# Nanobody recognition of a DUF6396 domain-containing protein

The target was the DUF6396 domain-containing protein from Comamonas sp. NoAH, shown here as a sequence that may be a single domain of it. Residues are numbered sequentially along each chain as shown.

Target sequence: ADLGSPDGQAHVGDILIFDFKKRELGKSMLECAVAQNSALAAKNLADYHLIVSKDLALMLQALQKSTELGNSMAAFSLYRIFKSGDTGISEHAPITIDLERSRRYKKISDVLDQKPGAQLPEINSIVPLPPAPLPEWDGSFSFQRQPSAQ

Starting nanobody: QVQLQESGGGLVQAGGSLRLSCAASERISSFYAVGWFRQAPGREREFLAQIRIKYNYTYYAESVKDRTTISRDNAKNTVYLEMNNLNADDTGIYFCAATKYLAFSRSEHYDYWGQGTQVTVSS

Computed backbone of the complex, before any changes:
């Protein structure tokens, strides 16, 4: 992979944070890569908020952004969080279990596994993060409408 | 096919120590977390410790934190559990578990499990 790409920058950002303790620089690199639509960088930023900042709201927002950009593992993490209430941040009480949000994130995770490269820009019209209420949803995704001409 | 193999179990005298190893079939850097659990006869599986591989961050169950250490050796692709000052309540089957997803202390959040290794503490 090209290390100058947004996903390459996501990897370098992790190394800066984990191996060299350059947390500010690594965080900034991840944020820049997210702005360039790296789902991996958004997922790595969620890990930063889980482990370093211990900020639940920012962790969930980063997981949501990673999911929007097509990362099935981020969707799966959100599925587990809403299914169990366990955020992985030991300093926080469990959040309220929300089985319908959990179910929607599981469907999203499964679909993203099946369609590498798919993105979900409409994610907040399907499963917005709390405190926003869940909208009605017909179970469909925009990328299911038209297969590529190939 | 992720495989985990525990070793180091057996008979230990009360007051002694154990050191268990968990060897993984793939690089441990591919996991989000590796944890240790145990199960005594007739009891539910109990969380002991986890290590979040990316940050080398460790967390321990309160009941054992004062005498337990989880660690890793990247070169040997192995995660260790050390526990001191053993007593009869520590008898049981010890499991290594791993996941590539967010997990904490709940066993259902771990996707890969070893076969377990028996530890028996005698007087």
């Amino acid at each position: 992979a090209d290390l100058g790409s947004p996903d390459g920058q996501a990897h370098v950002g992790d190394i800066l944070i984990f191996d060299f303790k350059k947390r500010e620089l690594g965080k900034s690199m991840l944020e820049c890569a997210v702005a360039q639509n790296s789902a991996l960088a958004a997922k790595n930023l969620a890990d930063y908020h889980l482990i370093v900042s211990k900020d639940l709201a920012l962790m969930l927002q980063a997981l949501q952004k990673s999911t929007e950009l097509g990362n099935s593992m981020a969707a799966f993490s959100l599925y587990r969080i809403f299914k169990s209430g366990d955020t992985g941040i030991s300093e926080h009480a469990p959040i309220t279990i929300d089985l319908e949000r959990s179910r929607r994130y599981k469907k999203i995770s499964d679909v993203l596994d099946q369609k590498p490269g798919a993105q979900l820009p409409e994610i907040n019209s399907i499963v917005p993060l709390p405190p926003a209420p869940l909208p009605e949803w017909d179970g469909s995704f925009s990328f299911q409408r038209q297969p590529s001409a190939q | 096919q992720v495989q985990l193999q525990e070793s180091g179990g057996g008979l230990v005298q009360a007051g002694g120590s154990l050191r268990l190893s968990c060897a993984a079939s793939e690089r441990i850097s591919s996991f989000y977390a590796v944890g240790w659990f145990r199960q005594a006869p007739g009891r539910e599986r109990e969380f002991l410790a986890q290590i979040r591989i990316k940050y080398n961050y460790t967390y321990y169950a309160e009941s054992v934190k004062d005498r337990t250490t989880i660690s890793r050796d990247n070169a040997k692709n192995t995660v260790y559990l050390e526990m001191n000052n053993l007593n009869a309540d520590d008898t049981g089957i010890y499991f290594c578990a791993a996941t590539k997803y967010l997990a904490f202390s709940r066993s259902e959040h771990y996707d890969y499990w070893g076969q377990g290794t028996q530890v028996t503490v005698s007087s």

Every structure and every outcome below was computed, with binding effects predicted from modelled interfaces and nothing measured at the bench.

## CDR2 and CDR3 over the target's helices

The first design carried Tyr55Val, in CDR2. With this replacement applied, binding to the target was presumably reduced relative to the starting design, which remained the running best. Tyr55 had packed against the target's Phe18, Asp47 and Ile51, all in helices. The contacts of Val55 could not be read reliably from the model. Valine is smaller and has neither ring nor hydroxyl, so it probably covered this mixed greasy and acidic patch less well.

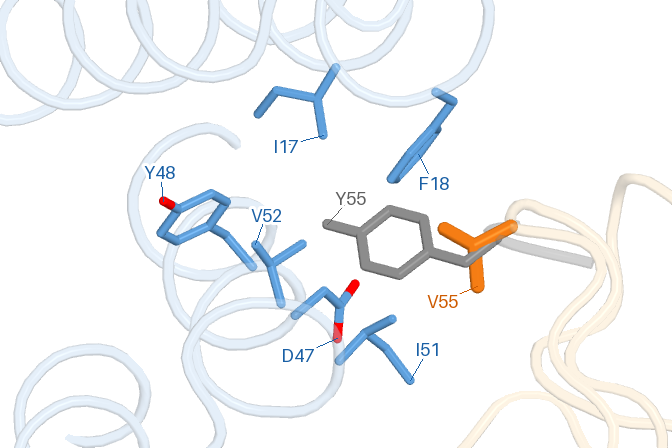
Close-up of Tyr55Val laid onto the earlier design's pose, with the old side chain in gray, the new one in orange and target residues Ile17, Phe18, Asp47, Tyr48, Ile51 and Val52 in blue. In every panel, a dashed line is a polar contact in that particular model; the text follows the consensus of the predictions, so the two can differ.

The next design carried Asp111Gln, near the end of CDR3. Per the model, it probably impaired recognition of the target, and the running best was unchanged. Asp111 had formed a salt bridge with the target's Arg80, whereas no dependable contact could be assigned to Gln111. Glutamine is polar but uncharged, so the likely cost was the loss of that charge pairing.

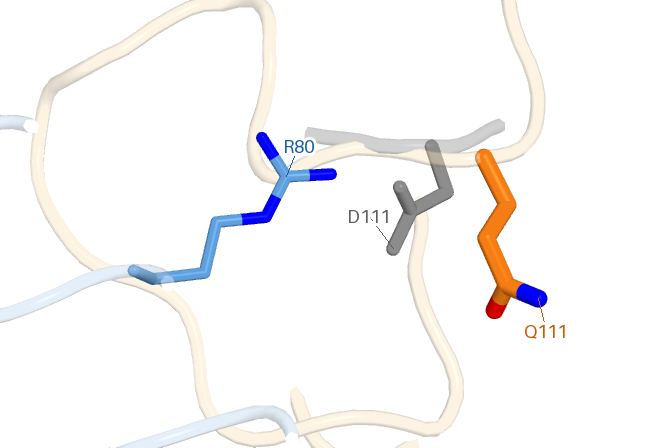
Close-up of Asp111Gln with target residue Arg80.

Tyr101Ile followed, in the middle of CDR3. Once scored, it was a predicted loss, and the starting design was kept. Tyr101 had packed on the target's Met73 and Phe76, two helical residues that form a greasy surface. The placement of Ile101 was too uncertain to show what replaced those contacts. Isoleucine is also greasy, so the missing aromatic ring may have mattered more than any change in polarity.

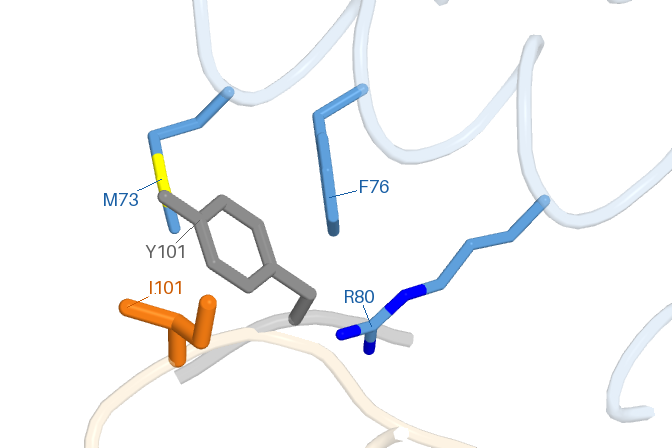
Close-up of Tyr101Ile with target residues Met73, Phe76 and Arg80.

## CDR3 beside Asp86 and Arg80

Phe104Asn was made in the part of CDR3 that faces a target loop. With it applied, binding was presumably maintained at about the same level, and the replacement was not carried forward. Phe104 had packed on the target's Asp86 and Gly88. Asn104 kept to Asp86, adding a hydrogen bond, but gave up Gly88. Elsewhere, the binder's Tyr57 gained packing on Ile89 while Arg106 lost its packing on Ser84. The new polar contact may roughly have offset the lost aromatic surface.

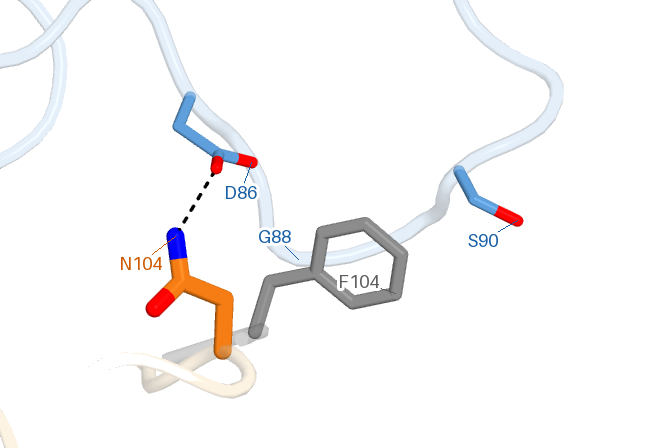
Close-up of Phe104Asn with target residues Asp86, Gly88 and Ser90.

Asp111Arg returned to the residue paired with the target's Arg80. Per the model, this replacement probably impaired recognition, and the running best again stood. The salt bridge made by Asp111 was gone, and the contacts of Arg111 could not be settled. An arginine here would bring positive charge towards a positive target residue, so repulsion is a plausible reason for the predicted loss.

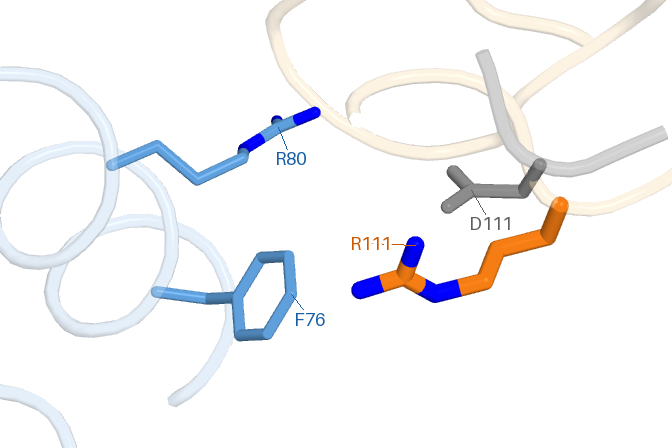
Close-up of Asp111Arg with target residues Phe76 and Arg80.

His109Asn was made two positions earlier in CDR3. Scored against the starting design, it was a large predicted gain; it became the running best and was carried forward. His109 had packed on the target's Arg80 and hydrogen-bonded to it through its own backbone. Asn109 kept both contacts and added hydrogen bonds to Ser84 and Asp86. The binder's Phe104 also gained a backbone hydrogen bond to Asp86, and Arg106 moved its packing from Ser84 to Asp86, while Lys54 lost its packing on Phe18. The compact, polar asparagine probably suited this polar corner better.

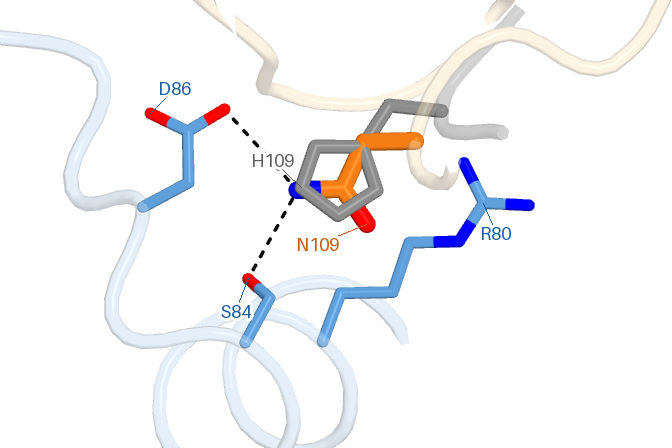
Close-up of His109Asn with target residues Arg80, Ser84 and Asp86.

## CDR3 across Met73, Phe76 and Arg80

Tyr101Arg was made on the background of His109Asn. With it applied, binding was presumably reduced by a large margin, and the running best was kept. Tyr101 still packed on the target's Met73 and Phe76 before the change, but no trustworthy contacts could be given for Arg101. A charged side chain is a poor match for that greasy pair, and Arg80 nearby would add like charge.

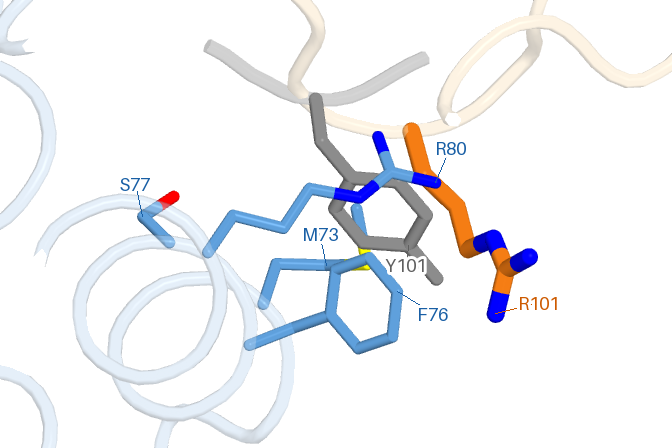
Close-up of Tyr101Arg with target residues Met73, Phe76, Ser77 and Arg80.

Tyr101Trp placed a larger aromatic side chain at the same position. Per the model, it probably impaired recognition, and it was not carried forward. Trp101 retained the packing on Met73 and Phe76, so the local contacts alone do not explain the result. The binder's Arg106 regained packing on Ser84, but Phe104 lost its backbone hydrogen bond to Asp86 and Asn109 lost its hydrogen bond to Ser84. The bulkier side chain may have disturbed its neighbours.

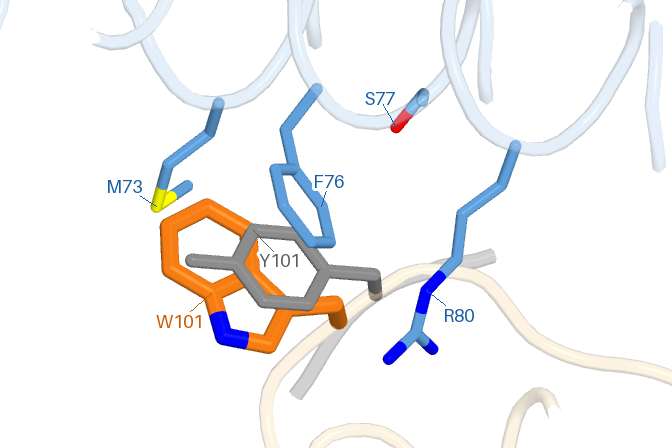
Close-up of Tyr101Trp with target residues Met73, Phe76, Ser77 and Arg80.

Thr99Asp, at the start of CDR3, exchanged a neutral polar residue for an acidic one. Scored on its model, it was a predicted loss, leaving the running best in place. Thr99 had hydrogen-bonded to the target's Arg80, and Asp99 formed a salt bridge with it instead. Tyr59 also gained packing on Ser90, but the hydrogen bonds from Phe104's backbone to Asp86 and from Asn109 to Ser84 disappeared. As Asp111 already paired with Arg80, a second acid may have added little to repay those losses.

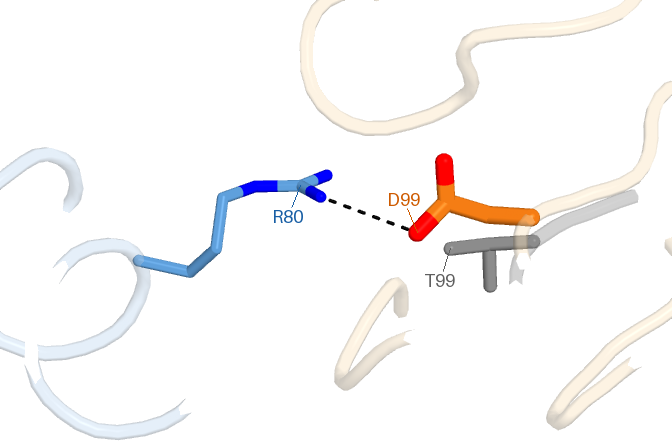
Close-up of Thr99Asp with target residue Arg80.

## CDR2 by Asp14 and Asp47, and the flanks of CDR3

Lys54His was made in CDR2. With it applied, binding to the target was presumably much reduced, and the running best was retained. Lys54 had formed a salt bridge with the target's Asp14, while His54 held no steady contact. The binder's Arg52 gained a salt bridge with Asp47, Tyr32 a hydrogen bond to Asp47, and Tyr55 packing on Asp14. However, Tyr55 lost Ile51, and Phe104 lost its backbone bond to Asp86. Histidine is often uncharged near neutral pH, so it was probably a weaker partner for this acidic patch.

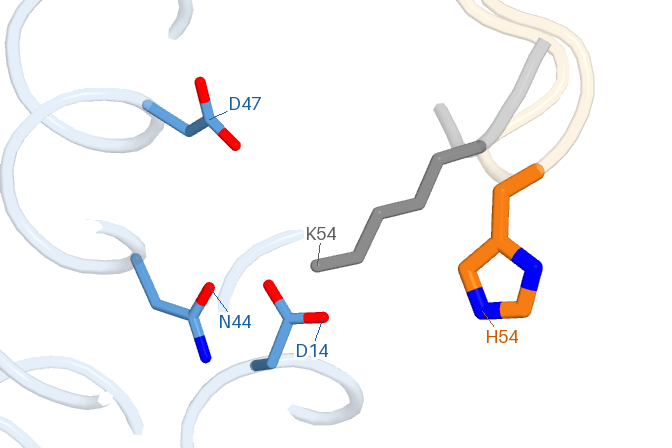
Close-up of Lys54His with target residues Asp14, Asn44 and Asp47.

Lys100Ile was made in CDR3, next to Tyr101. Per the model, it probably enhanced recognition of the target, and it was carried forward alongside His109Asn. Both Lys100 and Ile100 only grazed the target's Met73, so the contacts do not account for the predicted gain. A greasy side chain may simply have been more at ease than a charged one beside methionine.

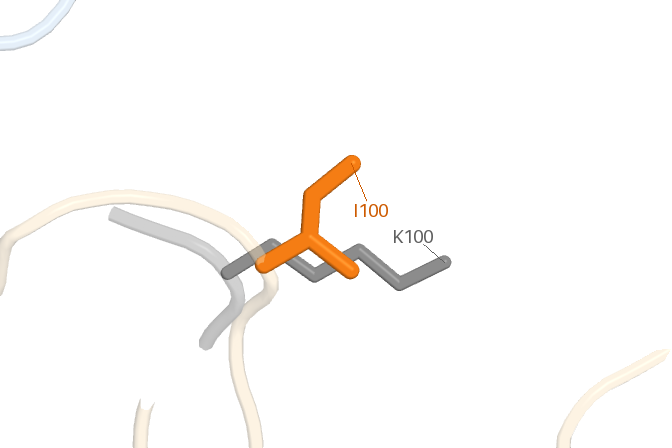
Close-up of Lys100Ile, with no target residue close enough to be drawn.

Tyr55Glu revisited the CDR2 tyrosine. Scored against the new running best, it was a large predicted loss and was set aside. Tyr55 had hydrogen-bonded to the target's Asp14 and Asp47 and packed on Phe18, Asp47 and Ile51. Glu55 still packed on Phe18 and Ile51, but its negative charge sat close to that of Asp47. Lys54 gained a salt bridge with Asp47, which evidently did not compensate in the prediction. Repulsion between the acids is the likely reason.

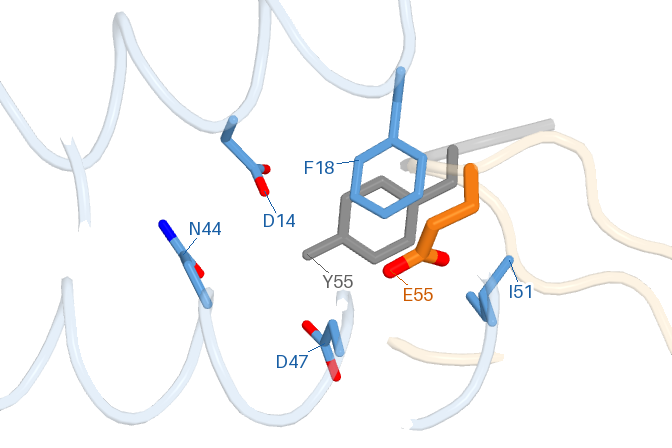
Close-up of Tyr55Glu with target residues Asp14, Phe18, Asn44, Asp47 and Ile51.

Asp111Lys tested the other common basic side chain opposite the target's Arg80. With it applied, binding was presumably reduced by a large margin, and the running best did not change. The salt bridge of Asp111 was lost, and Lys111 could not be placed with confidence. As with arginine, like charges would be expected to repel.

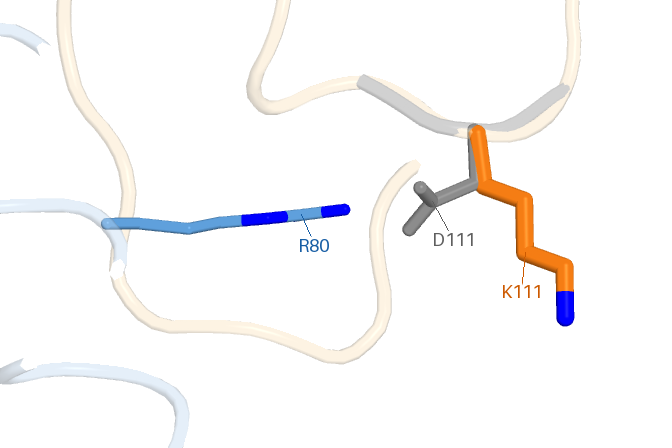
Close-up of Asp111Lys laid onto the earlier design's pose, with target residue Arg80.

Arg52Ile was made in CDR2. Per the model, it probably enhanced recognition of the target, and by a wide margin; it joined His109Asn and Lys100Ile in the running best. Arg52 had touched the target's Leu50 and Ile51 only lightly, whereas Ile52 packed on Ile51. Tyr32 also gained packing on Asp47, and Leu102 a backbone hydrogen bond to Ser77. A greasy side chain probably matched this helical surface better than a charged one.

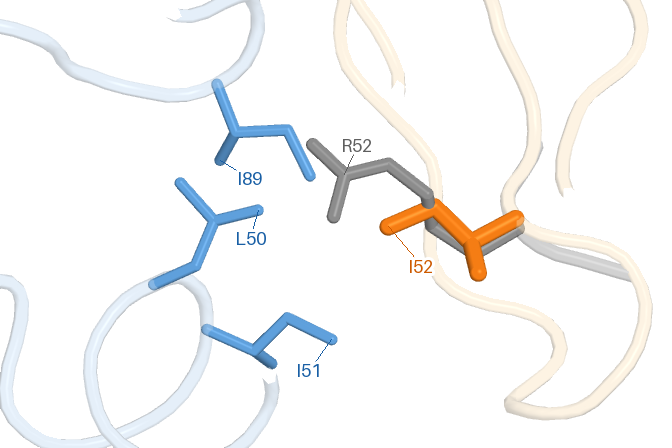
Close-up of Arg52Ile with target residues Leu50, Ile51 and Ile89.

## The middle of CDR3 and the Gly88 loop

Ala103Gly was made in CDR3, between Leu102 and Phe104. Scored on its model, it was a predicted loss and was not kept. Neither Ala103 nor Gly103 held a steady target contact. Leu102 gained packing on Ser77, while Asn109 lost its hydrogen bond to Ser84. Glycine makes a backbone more flexible, which may have left the loop less well ordered.

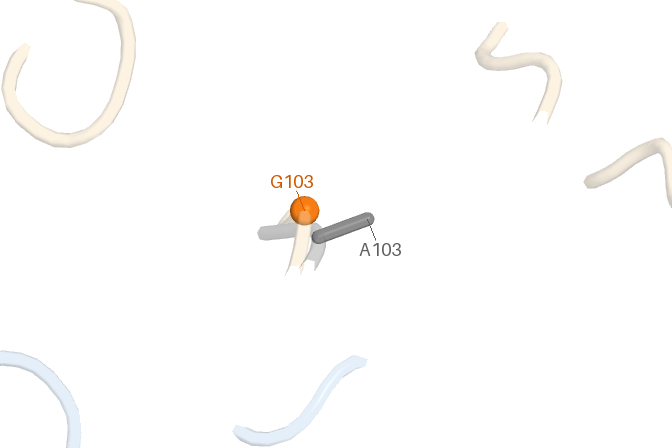
Close-up of Ala103Gly, with no target residue close enough to be drawn.

Tyr59Ile was made at the CDR2 edge facing the target's loop. With it applied, binding was presumably maintained, and the running best was left as it was. Tyr59 had packed on Gly88 and Ile89, while Ile59 made only slight contact with Gly88. The tyrosine's packing therefore seems to have contributed little to predicted binding.

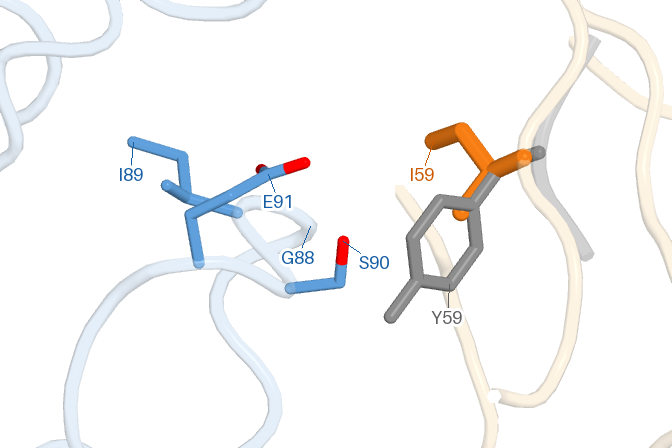
Close-up of Tyr59Ile with target residues Gly88, Ile89, Ser90 and Glu91.

Glu108His was made beside Asn109. Per the model, it probably impaired recognition severely, and it was not carried forward. Glu108 had only brushed the target's Arg80 and Ser84, and His108 only Arg80. Lys54 gained a hydrogen bond to Asn44 and Arg106 a salt bridge with Asp86, but Ser105 lost both its backbone and side-chain hydrogen bonds to Asp86. Removing negative charge near Arg80 may also have hurt.

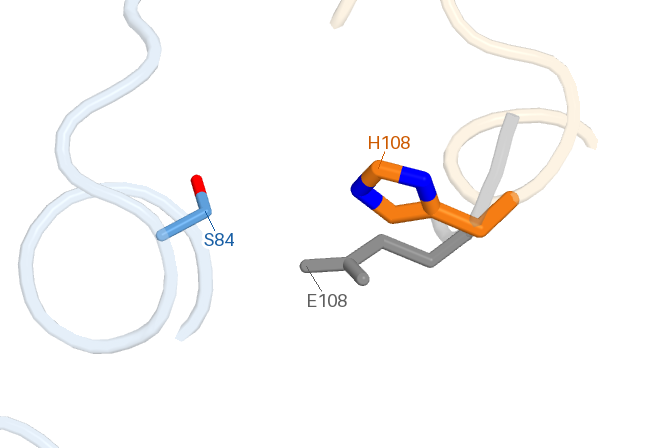
Close-up of Glu108His with target residue Ser84.

Thr99Tyr brought a large aromatic side chain to the start of CDR3. Scored against the running best, it was a large predicted loss, and the earlier design was retained. Thr99 had lightly touched the target's Arg80; Tyr99 held no steady contact. Ile100 lost its packing on Met73, and Ser105 its backbone hydrogen bond to Asp86, although Lys54 gained a hydrogen bond to Asn44. Tyrosine's bulk probably fitted poorly here.

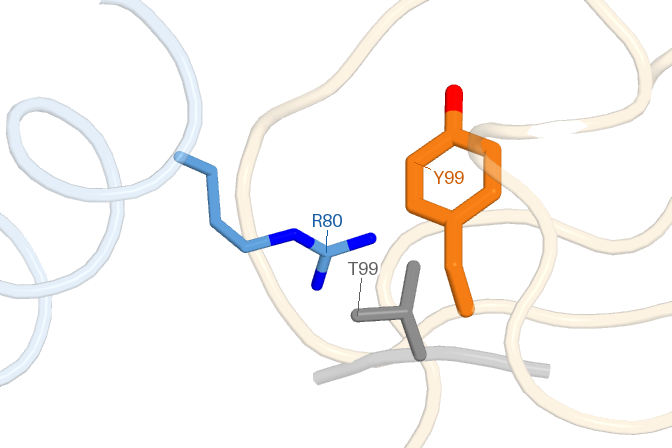
Close-up of Thr99Tyr with target residue Arg80.

## The final complex

The best design overall combined His109Asn, Lys100Ile and Arg52Ile, and was predicted to bind far better than the starting nanobody.

Final nanobody: QVQLQESGGGLVQAGGSLRLSCAASERISSFYAVGWFRQAPGREREFLAQIIIKYNYTYYAESVKDRTTISRDNAKNTVYLEMNNLNADDTGIYFCAATIYLAFSRSENYDYWGQGTQVTVSS

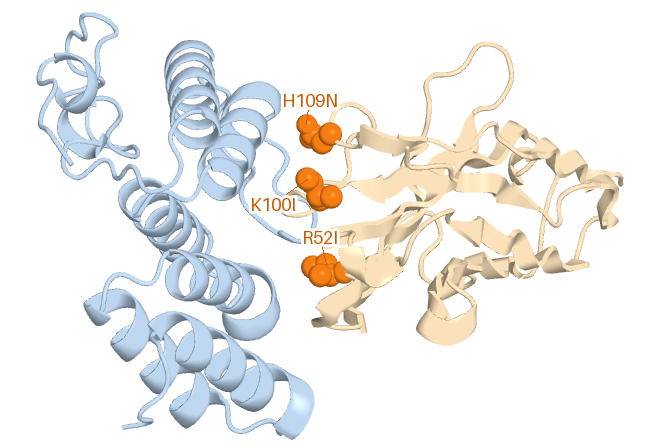
The whole final complex, with the target in pale blue, the binder in pale orange and the side chains that differ from the start as orange spheres.

## What this target wants from a binder

The predictions favored a binder that matches both the charges and the greasy patches of the helical face. At position 111, aspartate was preferred opposite the target's Arg80: a neutral replacement and two basic ones all lost. At 54, lysine suited Asp14 better than histidine did. At 55, tyrosine served best, both packing and hydrogen-bonding beside Asp14, Phe18, Asp47 and Ile51; valine fell short, and glutamate fared far worse.

Tyrosine was also favored at 101, over Met73 and Phe76, where smaller, charged and larger replacements all lost. Isoleucine was favored over a basic residue at 52, against Ile51, and at 100, although the contacts explain the latter gain poorly. Asparagine was favored over histidine at 109, beside Arg80, Ser84 and Asp86.

Positions 104 and 59 appeared tolerant, each on the evidence of one replacement. By contrast, 99, 103 and 108 touched the target little or only through Arg80, yet every replacement tried there was predicted to weaken binding. The predictions therefore favor avoiding basic residues opposite Arg80, acidic ones beside Asp47, and casual changes to the residues that may hold CDR3 in shape.